# Designing a nanobody against the helices of FliJ

How does a binder grip a helical surface crowded with carboxylates? The site considered here, on the flagellar protein FliJ from Rhodospirillales, is rich in glutamate, with a few arginines and aliphatic side chains mixed in. Covering such a surface displaces water from charged groups, and the binder must repay that cost.

The structures are computer models, and every effect on binding is predicted from them rather than measured.

Target sequence: MAKDLKKIIYFHQNLIDEKRKALGGFLNQISNYEKQRDYFEANIKAEKHNASNTNNIVAMFYGGYVASTYQKIREVEIKIDELEGSIENIQQEIRLLFKEKKVFEITQNKHDERARKDKIKLEQVFLDELGQETYRRLKNH

Starting nanobody: DVQLQESGGGLVQAGGSLRLSCAASGSTVNNLNIGWWRQAPGKEREFVARILPNGGALLADSVKGRFTISIDSAENTLALQMNRLKPEDTAVYYCFARDDGRYWGQGTQVTVSS

The predicted pose of the binder on its target:
Amino acid sequence: MAKDLKKIIYFHQNLIDEKRKALGGFLNQISNYEKQRDYFEANIKAEKHNASNTNNIVAMFYGGYVASTYQKIREVEIKIDELEGSIENIQQEIRLLFKEKKVFEITQNKHDERARKDKIKLEQVFLDELGQETYRRLKNH
Amino acid sequence: DVQLQESGGGLVQAGGSLRLSCAASGSTVNNLNIGWWRQAPGKEREFVARILPNGGALLADSVKGRFTISIDSAENTLALQMNRLKPEDTAVYYCFARDDGRYWGQGTQVTVSS
Repeated sequence: MAKDLKKIIYFHQNLIDEKRKALGGFLNQISNYEKQRDYFEANIKAEKHNASNTNNIVAMFYGGYVASTYQKIREVEIKIDELEGSIENIQQEIRLLFKEKKVFEITQNKHDERARKDKIKLEQVFLDELGQETYRRLKNH
Repeated sequence: DVQLQESGGGLVQAGGSLRLSCAASGSTVNNLNIGWWRQAPGKEREFVARILPNGGALLADSVKGRFTISIDSAENTLALQMNRLKPEDTAVYYCFARDDGRYWGQGTQVTVSS
């Protein structure tokens, strides 16, 4: 199997790049959910302050609003946890692909170095034979 | 720069209990989105439990009623009490924390024999 592995190495790099792009997408989605959560938390804090400064009728509606908003926060937290799972799983895939690529790169480097050394030896043998043939011609004349 | 270290894993018979602990350094556990994940051989890492910002708990359906999650602020640790363990709970359990970064512990092995 003394063949060029450069296409396989390139293919692995392309897969890694695609998965890194998907990873960036997941990170962006988490950032958006975090902003959503922060928005809901700020709304609860503002409504808690308003309810403490107002009459009993408004305070009764405050409890329903807070409960509903905490449920929205819980739903967002579930989405964040799902995305953290996706992130770790894709990072595991990237680590595996990178490990496979490194094995091919090491193998290709060893093959390239052997081929370079063989070429140098062949060129030296050729130059030595040329020199011997030139000497032989001069000597036999 | 948050560092997490799990302890408390081991071998236990089905129906038994274990208590996992995660010691945090570099931040207080009250300032972190912190929880537990697990990964069985050949499977994807899956969510187990997390402390919510309001102090409540979010647990995966598969562990509700059996696992309890809590924080010890004085020791700066996160705990997972695992009761009525099943062979399906066998996994490496990871502590995970998030602030601006993502921090995983090295994991602790839990093995539940039938």

Residues are numbered sequentially along each chain, without an antibody numbering scheme. Each step modifies the incumbent, the best design so far.

## Step 1: P53D

The binder's Pro53, in CDR2, only grazes the target's Glu41 and Glu77. With aspartate here, the nanobody is expected to be a weaker binder, and the starting design stays. Asp53 brings a negative charge close to both glutamates, so repulsion is the likely cause.

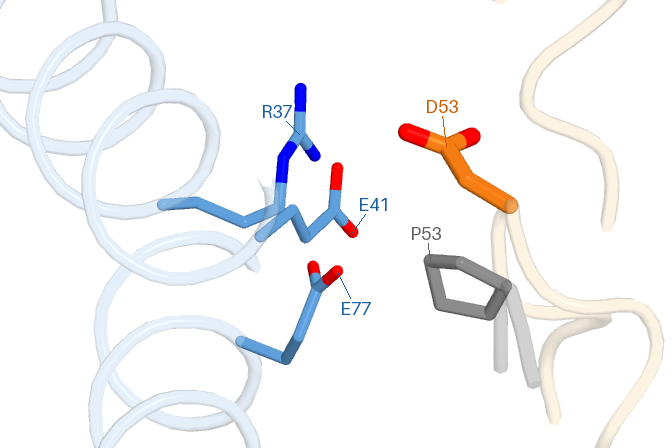
P53D near the target's Arg37, Glu41 and Glu77, with the old side chain gray, the new one orange and target residues blue. Throughout, dashed lines are the polar contacts of just the one model drawn; the text counts only contacts that most of the models share.

## Step 2: D99K

This substitution reverses the charge of Asp99, a CDR3 residue with no persistent target contact. Predicted binding is essentially unchanged, and Asp99 remains. Lys99 finds no partner either, while the binder's Glu44 loses its hydrogen bond to the target's Asn89. Positive charge out of the target's reach apparently adds little.

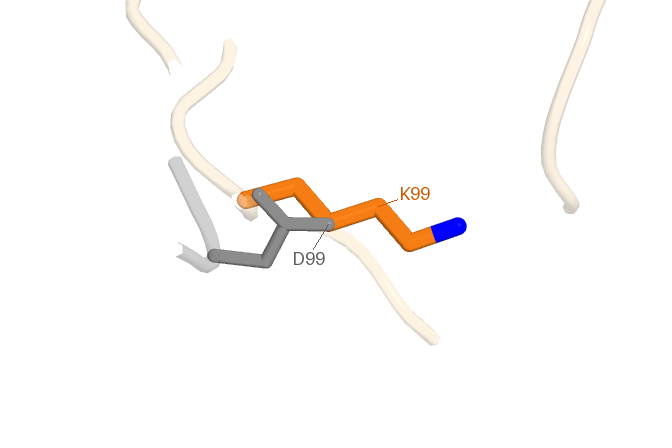
D99K, with no target residue close enough to draw.

## Step 3: N30S, N31S and R98K

In CDR1, Asn30 and Asn31 have no lasting contact with FliJ, whereas Arg98 in CDR3 forms salt bridges with the target's Glu34 and Glu84. Together the substitutions are predicted to stabilize the complex, and all three enter the incumbent.

Lys98 keeps both bridges, neither serine engages the target, and the binder's Arg50 loses a hydrogen bond to the backbone of the target's Glu77. These contacts do not explain the gain.

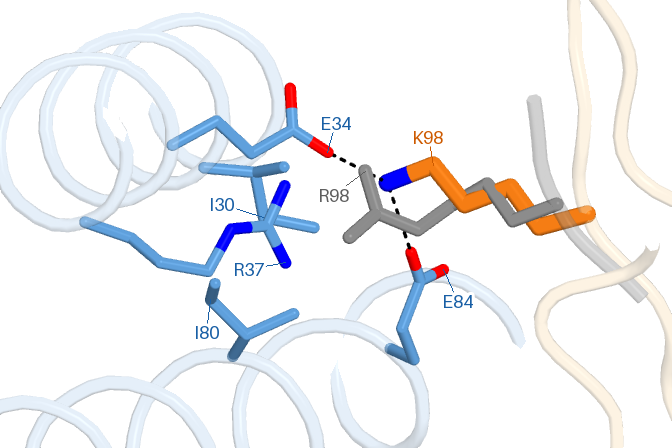
R98K among the target's Ile30, Glu34, Arg37, Ile80 and Glu84.

## Step 4: R102Y

Arg102 in CDR3 lies against the target's Glu84 and forms a salt bridge with it. The tyrosine variant is expected to be a much weaker binder and is discarded. It cannot be placed reliably on the target, but loss of the charge pair is a plausible reason.

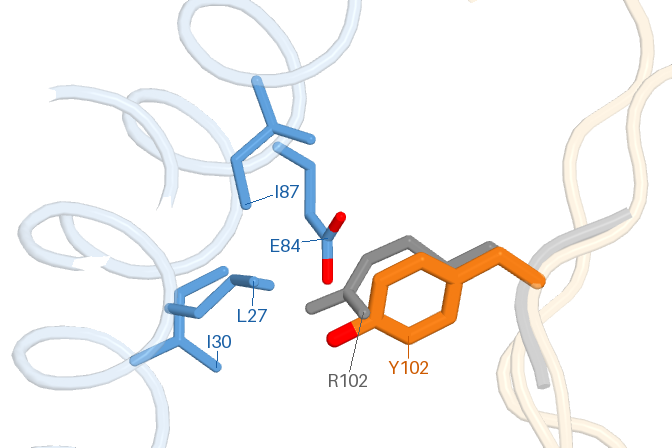
R102Y, overlaid on the incumbent's pose, near the target's Leu27, Ile30, Glu84 and Ile87.

## Step 5: S31N

The binder's Ser31, which has no regular partner on FliJ, reverts to asparagine. The complex is predicted to be about as stable as before, so serine stays. Asn31 is equally unengaged, which suggests that the gain in step 3 came from N30S, R98K or both.

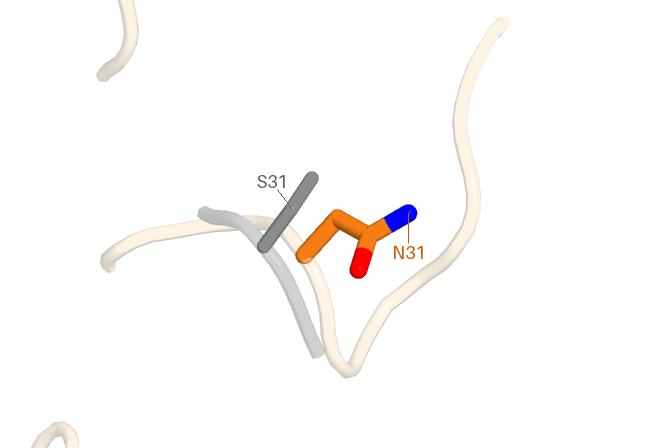
S31N, with no target residue within drawing range.

## Step 6: N33R

Asn33 in CDR1 just brushes the target's Arg37. Arginine in its place is predicted to stabilize the complex, and this variant becomes the incumbent. Arg33 reaches the target's Glu77 to form a salt bridge and rests against Arg37. The bridge and the packing probably outweigh the repulsion between the two arginines.

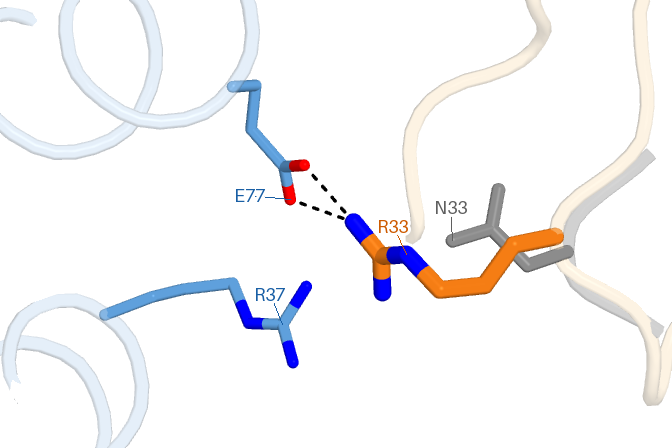
N33R beside the target's Arg37 and Glu77.

## Step 7: R33L

Leucine now replaces the binder's Arg33, which pairs with the target's Glu77 and leans on its Arg37. A much weaker binder is expected, and arginine is retained. No dependable binding arrangement emerges. Leucine offers a nonpolar surface but presumably cannot compensate the glutamate's charge.

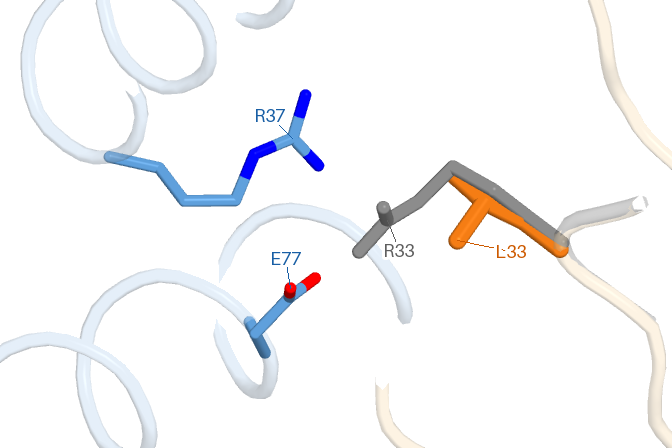
R33L, overlaid on the incumbent's pose, near the target's Arg37 and Glu77.

## Step 8: A57F

Ala57 in CDR2 hydrogen-bonds through its backbone to the target's Arg74. Phenylalanine leaves predicted stability about level and is not adopted. The same bond persists and the ring adds no contact, as one might expect of a position that works through its main chain.

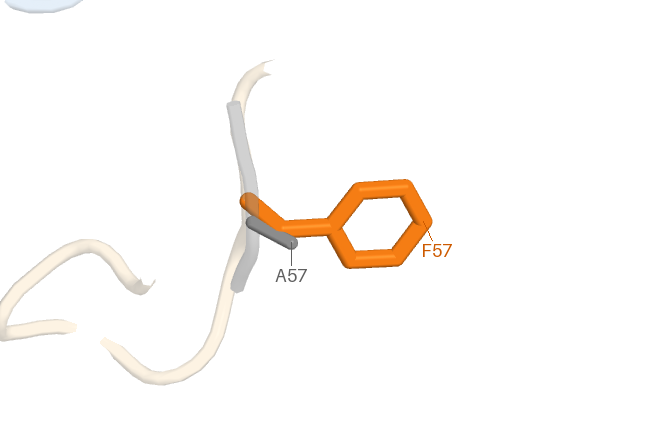
A57F, with no target residue near enough to be drawn.

## Step 9: P53S, L58D and K98N

In the binder, Pro53 skims the target's Glu41 and Glu77, Leu58 in CDR2 nestles against Arg74, Glu77 and Ile78, and Lys98 bridges to Glu34 and Glu84. The combination is predicted to destabilize the complex severely, so the incumbent stands.

The variant's position on FliJ is uncertain. It trades a hydrophobic side chain for an acid and removes a paired positive charge, but these possible causes cannot be separated.

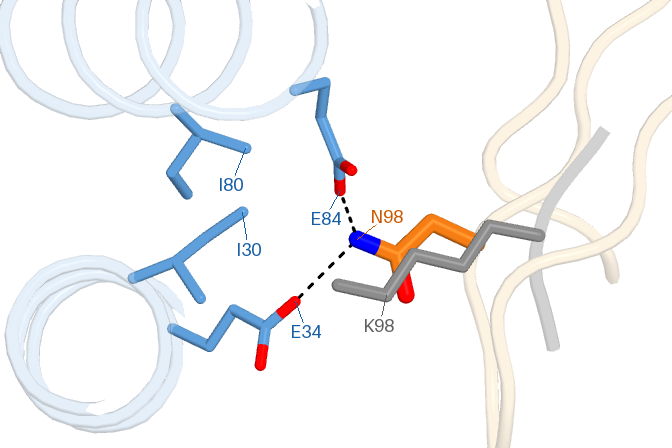
K98N among the target's Ile30, Glu34, Ile80 and Glu84.

## Step 10: R33T

Threonine, small and polar, replaces the binder's Arg33, the partner of the target's Glu77 and Arg37. This design is expected to be a weaker binder and is set aside. Thr33 makes no sustained contact. Taken with asparagine and leucine, it suggests that this position rewards length combined with positive charge.

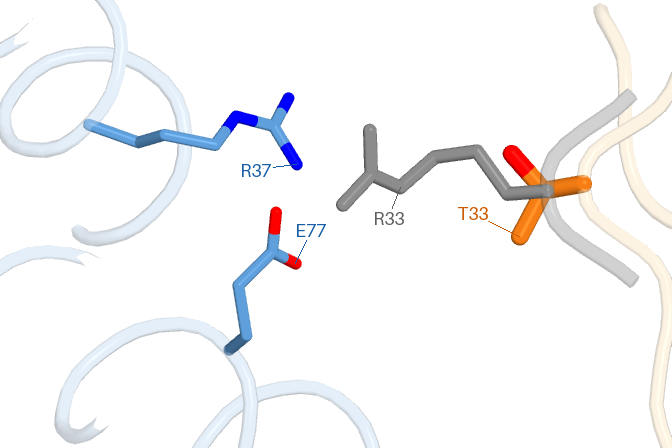
R33T near the target's Arg37 and Glu77.

## Step 11: L58W

The binder's Leu58 sits against the target's Arg74, Glu77 and Ile78. Tryptophan here is predicted to destabilize the complex greatly, and leucine stays. The models give no trustworthy placement, though the indole may simply be too large for the space.

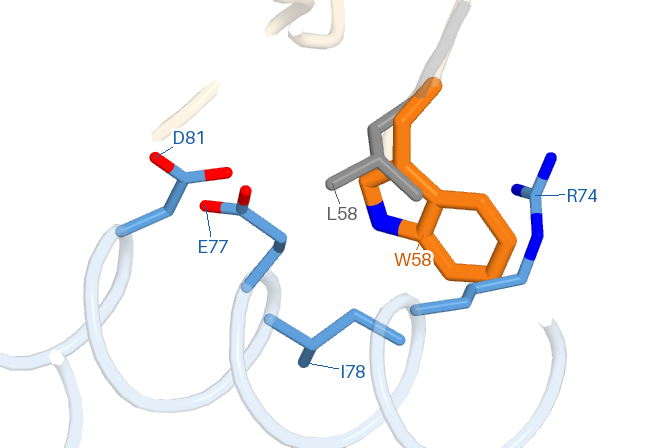
L58W, overlaid on the incumbent's pose, by the target's Arg74, Glu77, Ile78 and Asp81.

## Step 12: L58F

Phenylalanine, a smaller aromatic, takes the place of Leu58 against the same three target residues. It too is expected to make a far weaker binder and is dropped. Again the binding geometry is unresolved. Both rings are hydrophobic, so the difficulty probably lies in their bulk or flat shape.

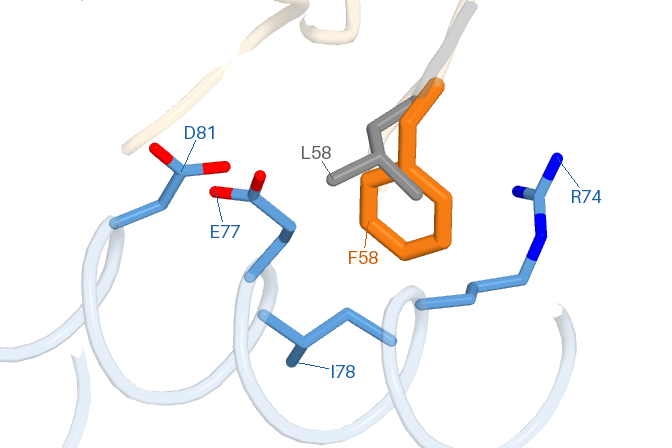
L58F, overlaid on the incumbent's pose, by the target's Arg74, Glu77, Ile78 and Asp81.

## Step 13: L52R, P53D and R102K

In CDR2, Leu52 rests on the target's Glu77, and Pro53 lightly touches Glu41 and Glu77. The binder's Arg102 pairs with the target's Glu84. A large destabilization of the complex is predicted, and none of the three is kept.

No convincing docked structure results. P53D was unfavorable alone and may contribute, but this step cannot show whether lysine would serve at position 102.

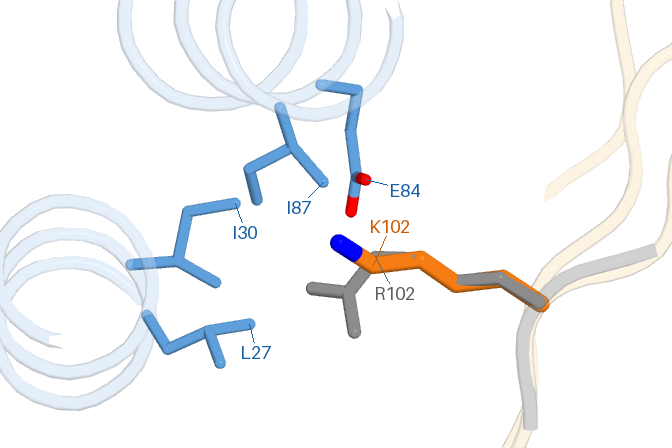
R102K, overlaid on the incumbent's pose, near the target's Leu27, Ile30, Glu84 and Ile87.

## Step 14: R50M

Arg50 in CDR2 forms salt bridges with the target's Glu77 and Asp81 and lies against the latter. With methionine, the nanobody is expected to be a much weaker binder, so Arg50 stays. The variant has no well-defined bound position. Methionine preserves much of the length, which points to the missing charged group as the cause.

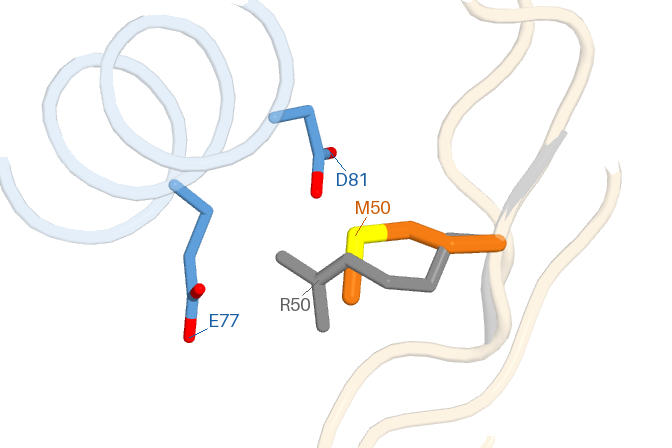
R50M, overlaid on the incumbent's pose, beside the target's Glu77 and Asp81.

## Step 15: R50S

Serine replaces the same binder arginine, which spans the target's Glu77 and Asp81. This is predicted to destabilize the complex sharply and is not carried forward. Ser50 does hydrogen-bond to Asp81, but a neutral hydroxyl seems a poor substitute for a cation serving both carboxylates.

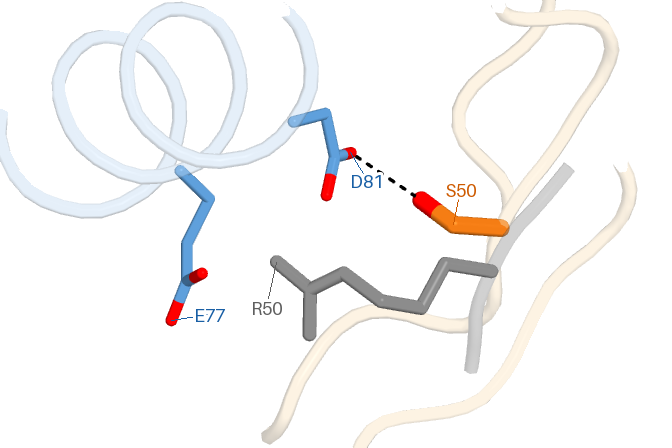
R50S beside the target's Glu77 and Asp81.

## Step 16: L32I

Leu32 in CDR1, which makes no consistent target contact, becomes its isomer isoleucine. The result is expected to be a stronger binder and takes over as the incumbent.

Ile32 also stays clear of FliJ, but its neighbor Arg33 switches partners. It leaves the target's Glu77, forms salt bridges with Glu34 and Glu84, and lies against Glu84. The binder's Lys98 loses its bridges to those same glutamates. The β-branched isoleucine may reshape the loop and aim Arg33 more favorably.

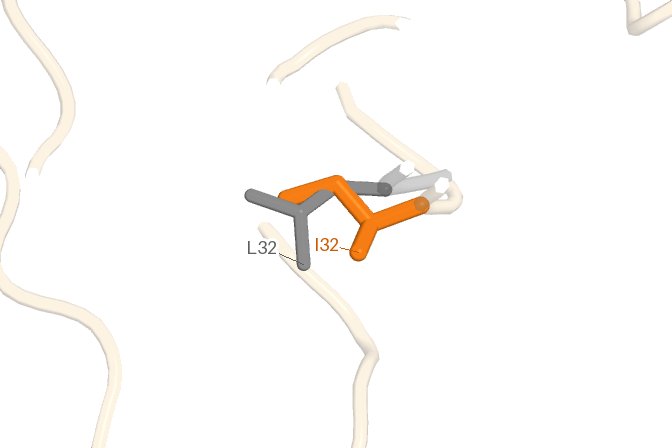
L32I, with no target residue close enough to appear.

## Step 17: I32L, L52R and P53S

The binder's Ile32 has no stable target contact, Leu52 lies against the target's Glu77, and Pro53 grazes that glutamate. Changing all three is predicted to destabilize the complex substantially, and the incumbent holds.

Arg52 bridges to Glu77 but approaches the target's positively charged Arg74, while Ser53 just touches Glu41. The binder's Ala57 loses its backbone bond to Arg74. Its Arg33 gains a bridge to the target's Asp81 but stops packing against Glu84. Undoing step 16 probably accounts for part of the decline, and the new salt bridges do not offset it.

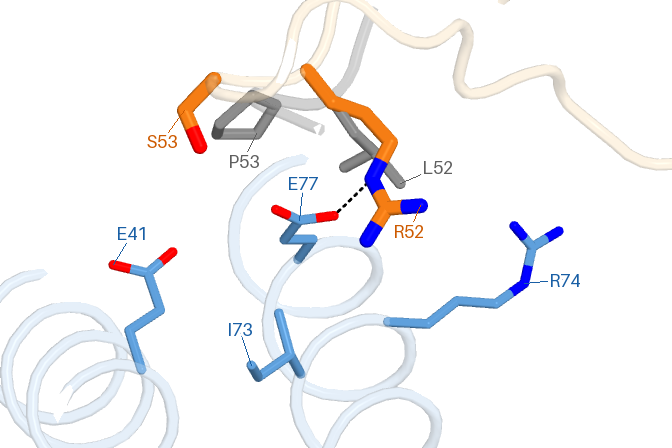
L52R and P53S near the target's Glu41, Ile73, Arg74 and Glu77.

## Step 18: R102Y

In the current incumbent, Arg102 pairs with the target's Glu84 and lies against both Glu84 and Ile87. Tyrosine is again expected to give a far weaker binder and is rejected. The models settle on no reliable complex, so the apparent need for this arginine survives the changes in CDR1.

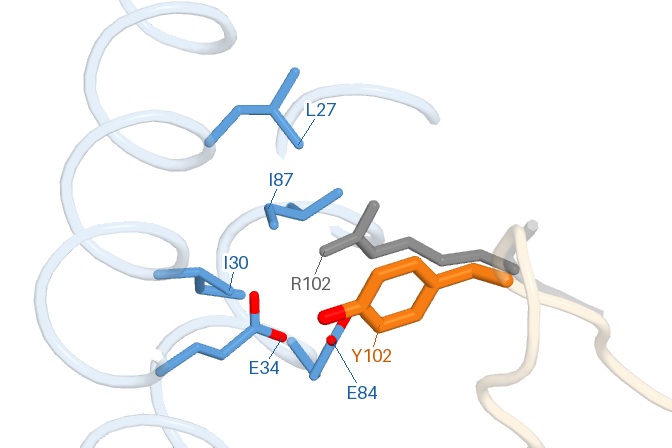
R102Y, overlaid on the incumbent's pose, near the target's Leu27, Ile30, Glu34, Glu84 and Ile87.

## What this target wants from a binder

The best design comes from step 16 and carries N30S, N31S, L32I, N33R and R98K. It is expected to be a much stronger binder than the starting nanobody, although its modelled interface is only moderately certain.

Final nanobody: DVQLQESGGGLVQAGGSLRLSCAASGSTVSSIRIGWWRQAPGKEREFVARILPNGGALLADSVKGRFTISIDSAENTLALQMNRLKPEDTAVYYCFAKDDGRYWGQGTQVTVSS

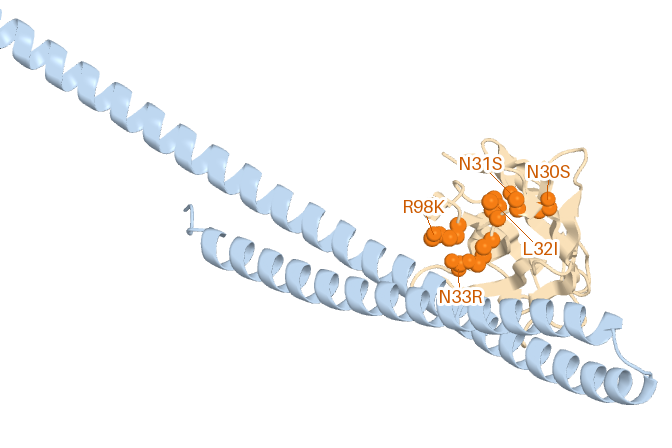
The final complex, with the target pale blue, the binder pale orange and side chains that differ from the start as orange spheres.

Above all, the predictions favor arginines that reach particular target carboxylates: Arg33 for Glu34 and Glu84, Arg50 for Glu77 and Asp81, and Arg102 for Glu84. They also favor the binder's Leu58 against the target's Arg74, Glu77 and Ile78, and isoleucine at position 32, which seems to act indirectly.

The binder's Trp37, Phe47, Phe96 and Trp104 cover the target's Asp81, Glu84 and Glu88, while its Gln39 and Arg45 hydrogen-bond to the target's Gln92 and Asn89, respectively. These positions were never varied, so their preferences are unknown.

In the binder, the predictions argue against neutral replacements for the three key arginines, aromatic rings at position 58 and aspartate at position 53. Added positive charge appears to help only where it meets a carboxylate without disturbing the surrounding contacts.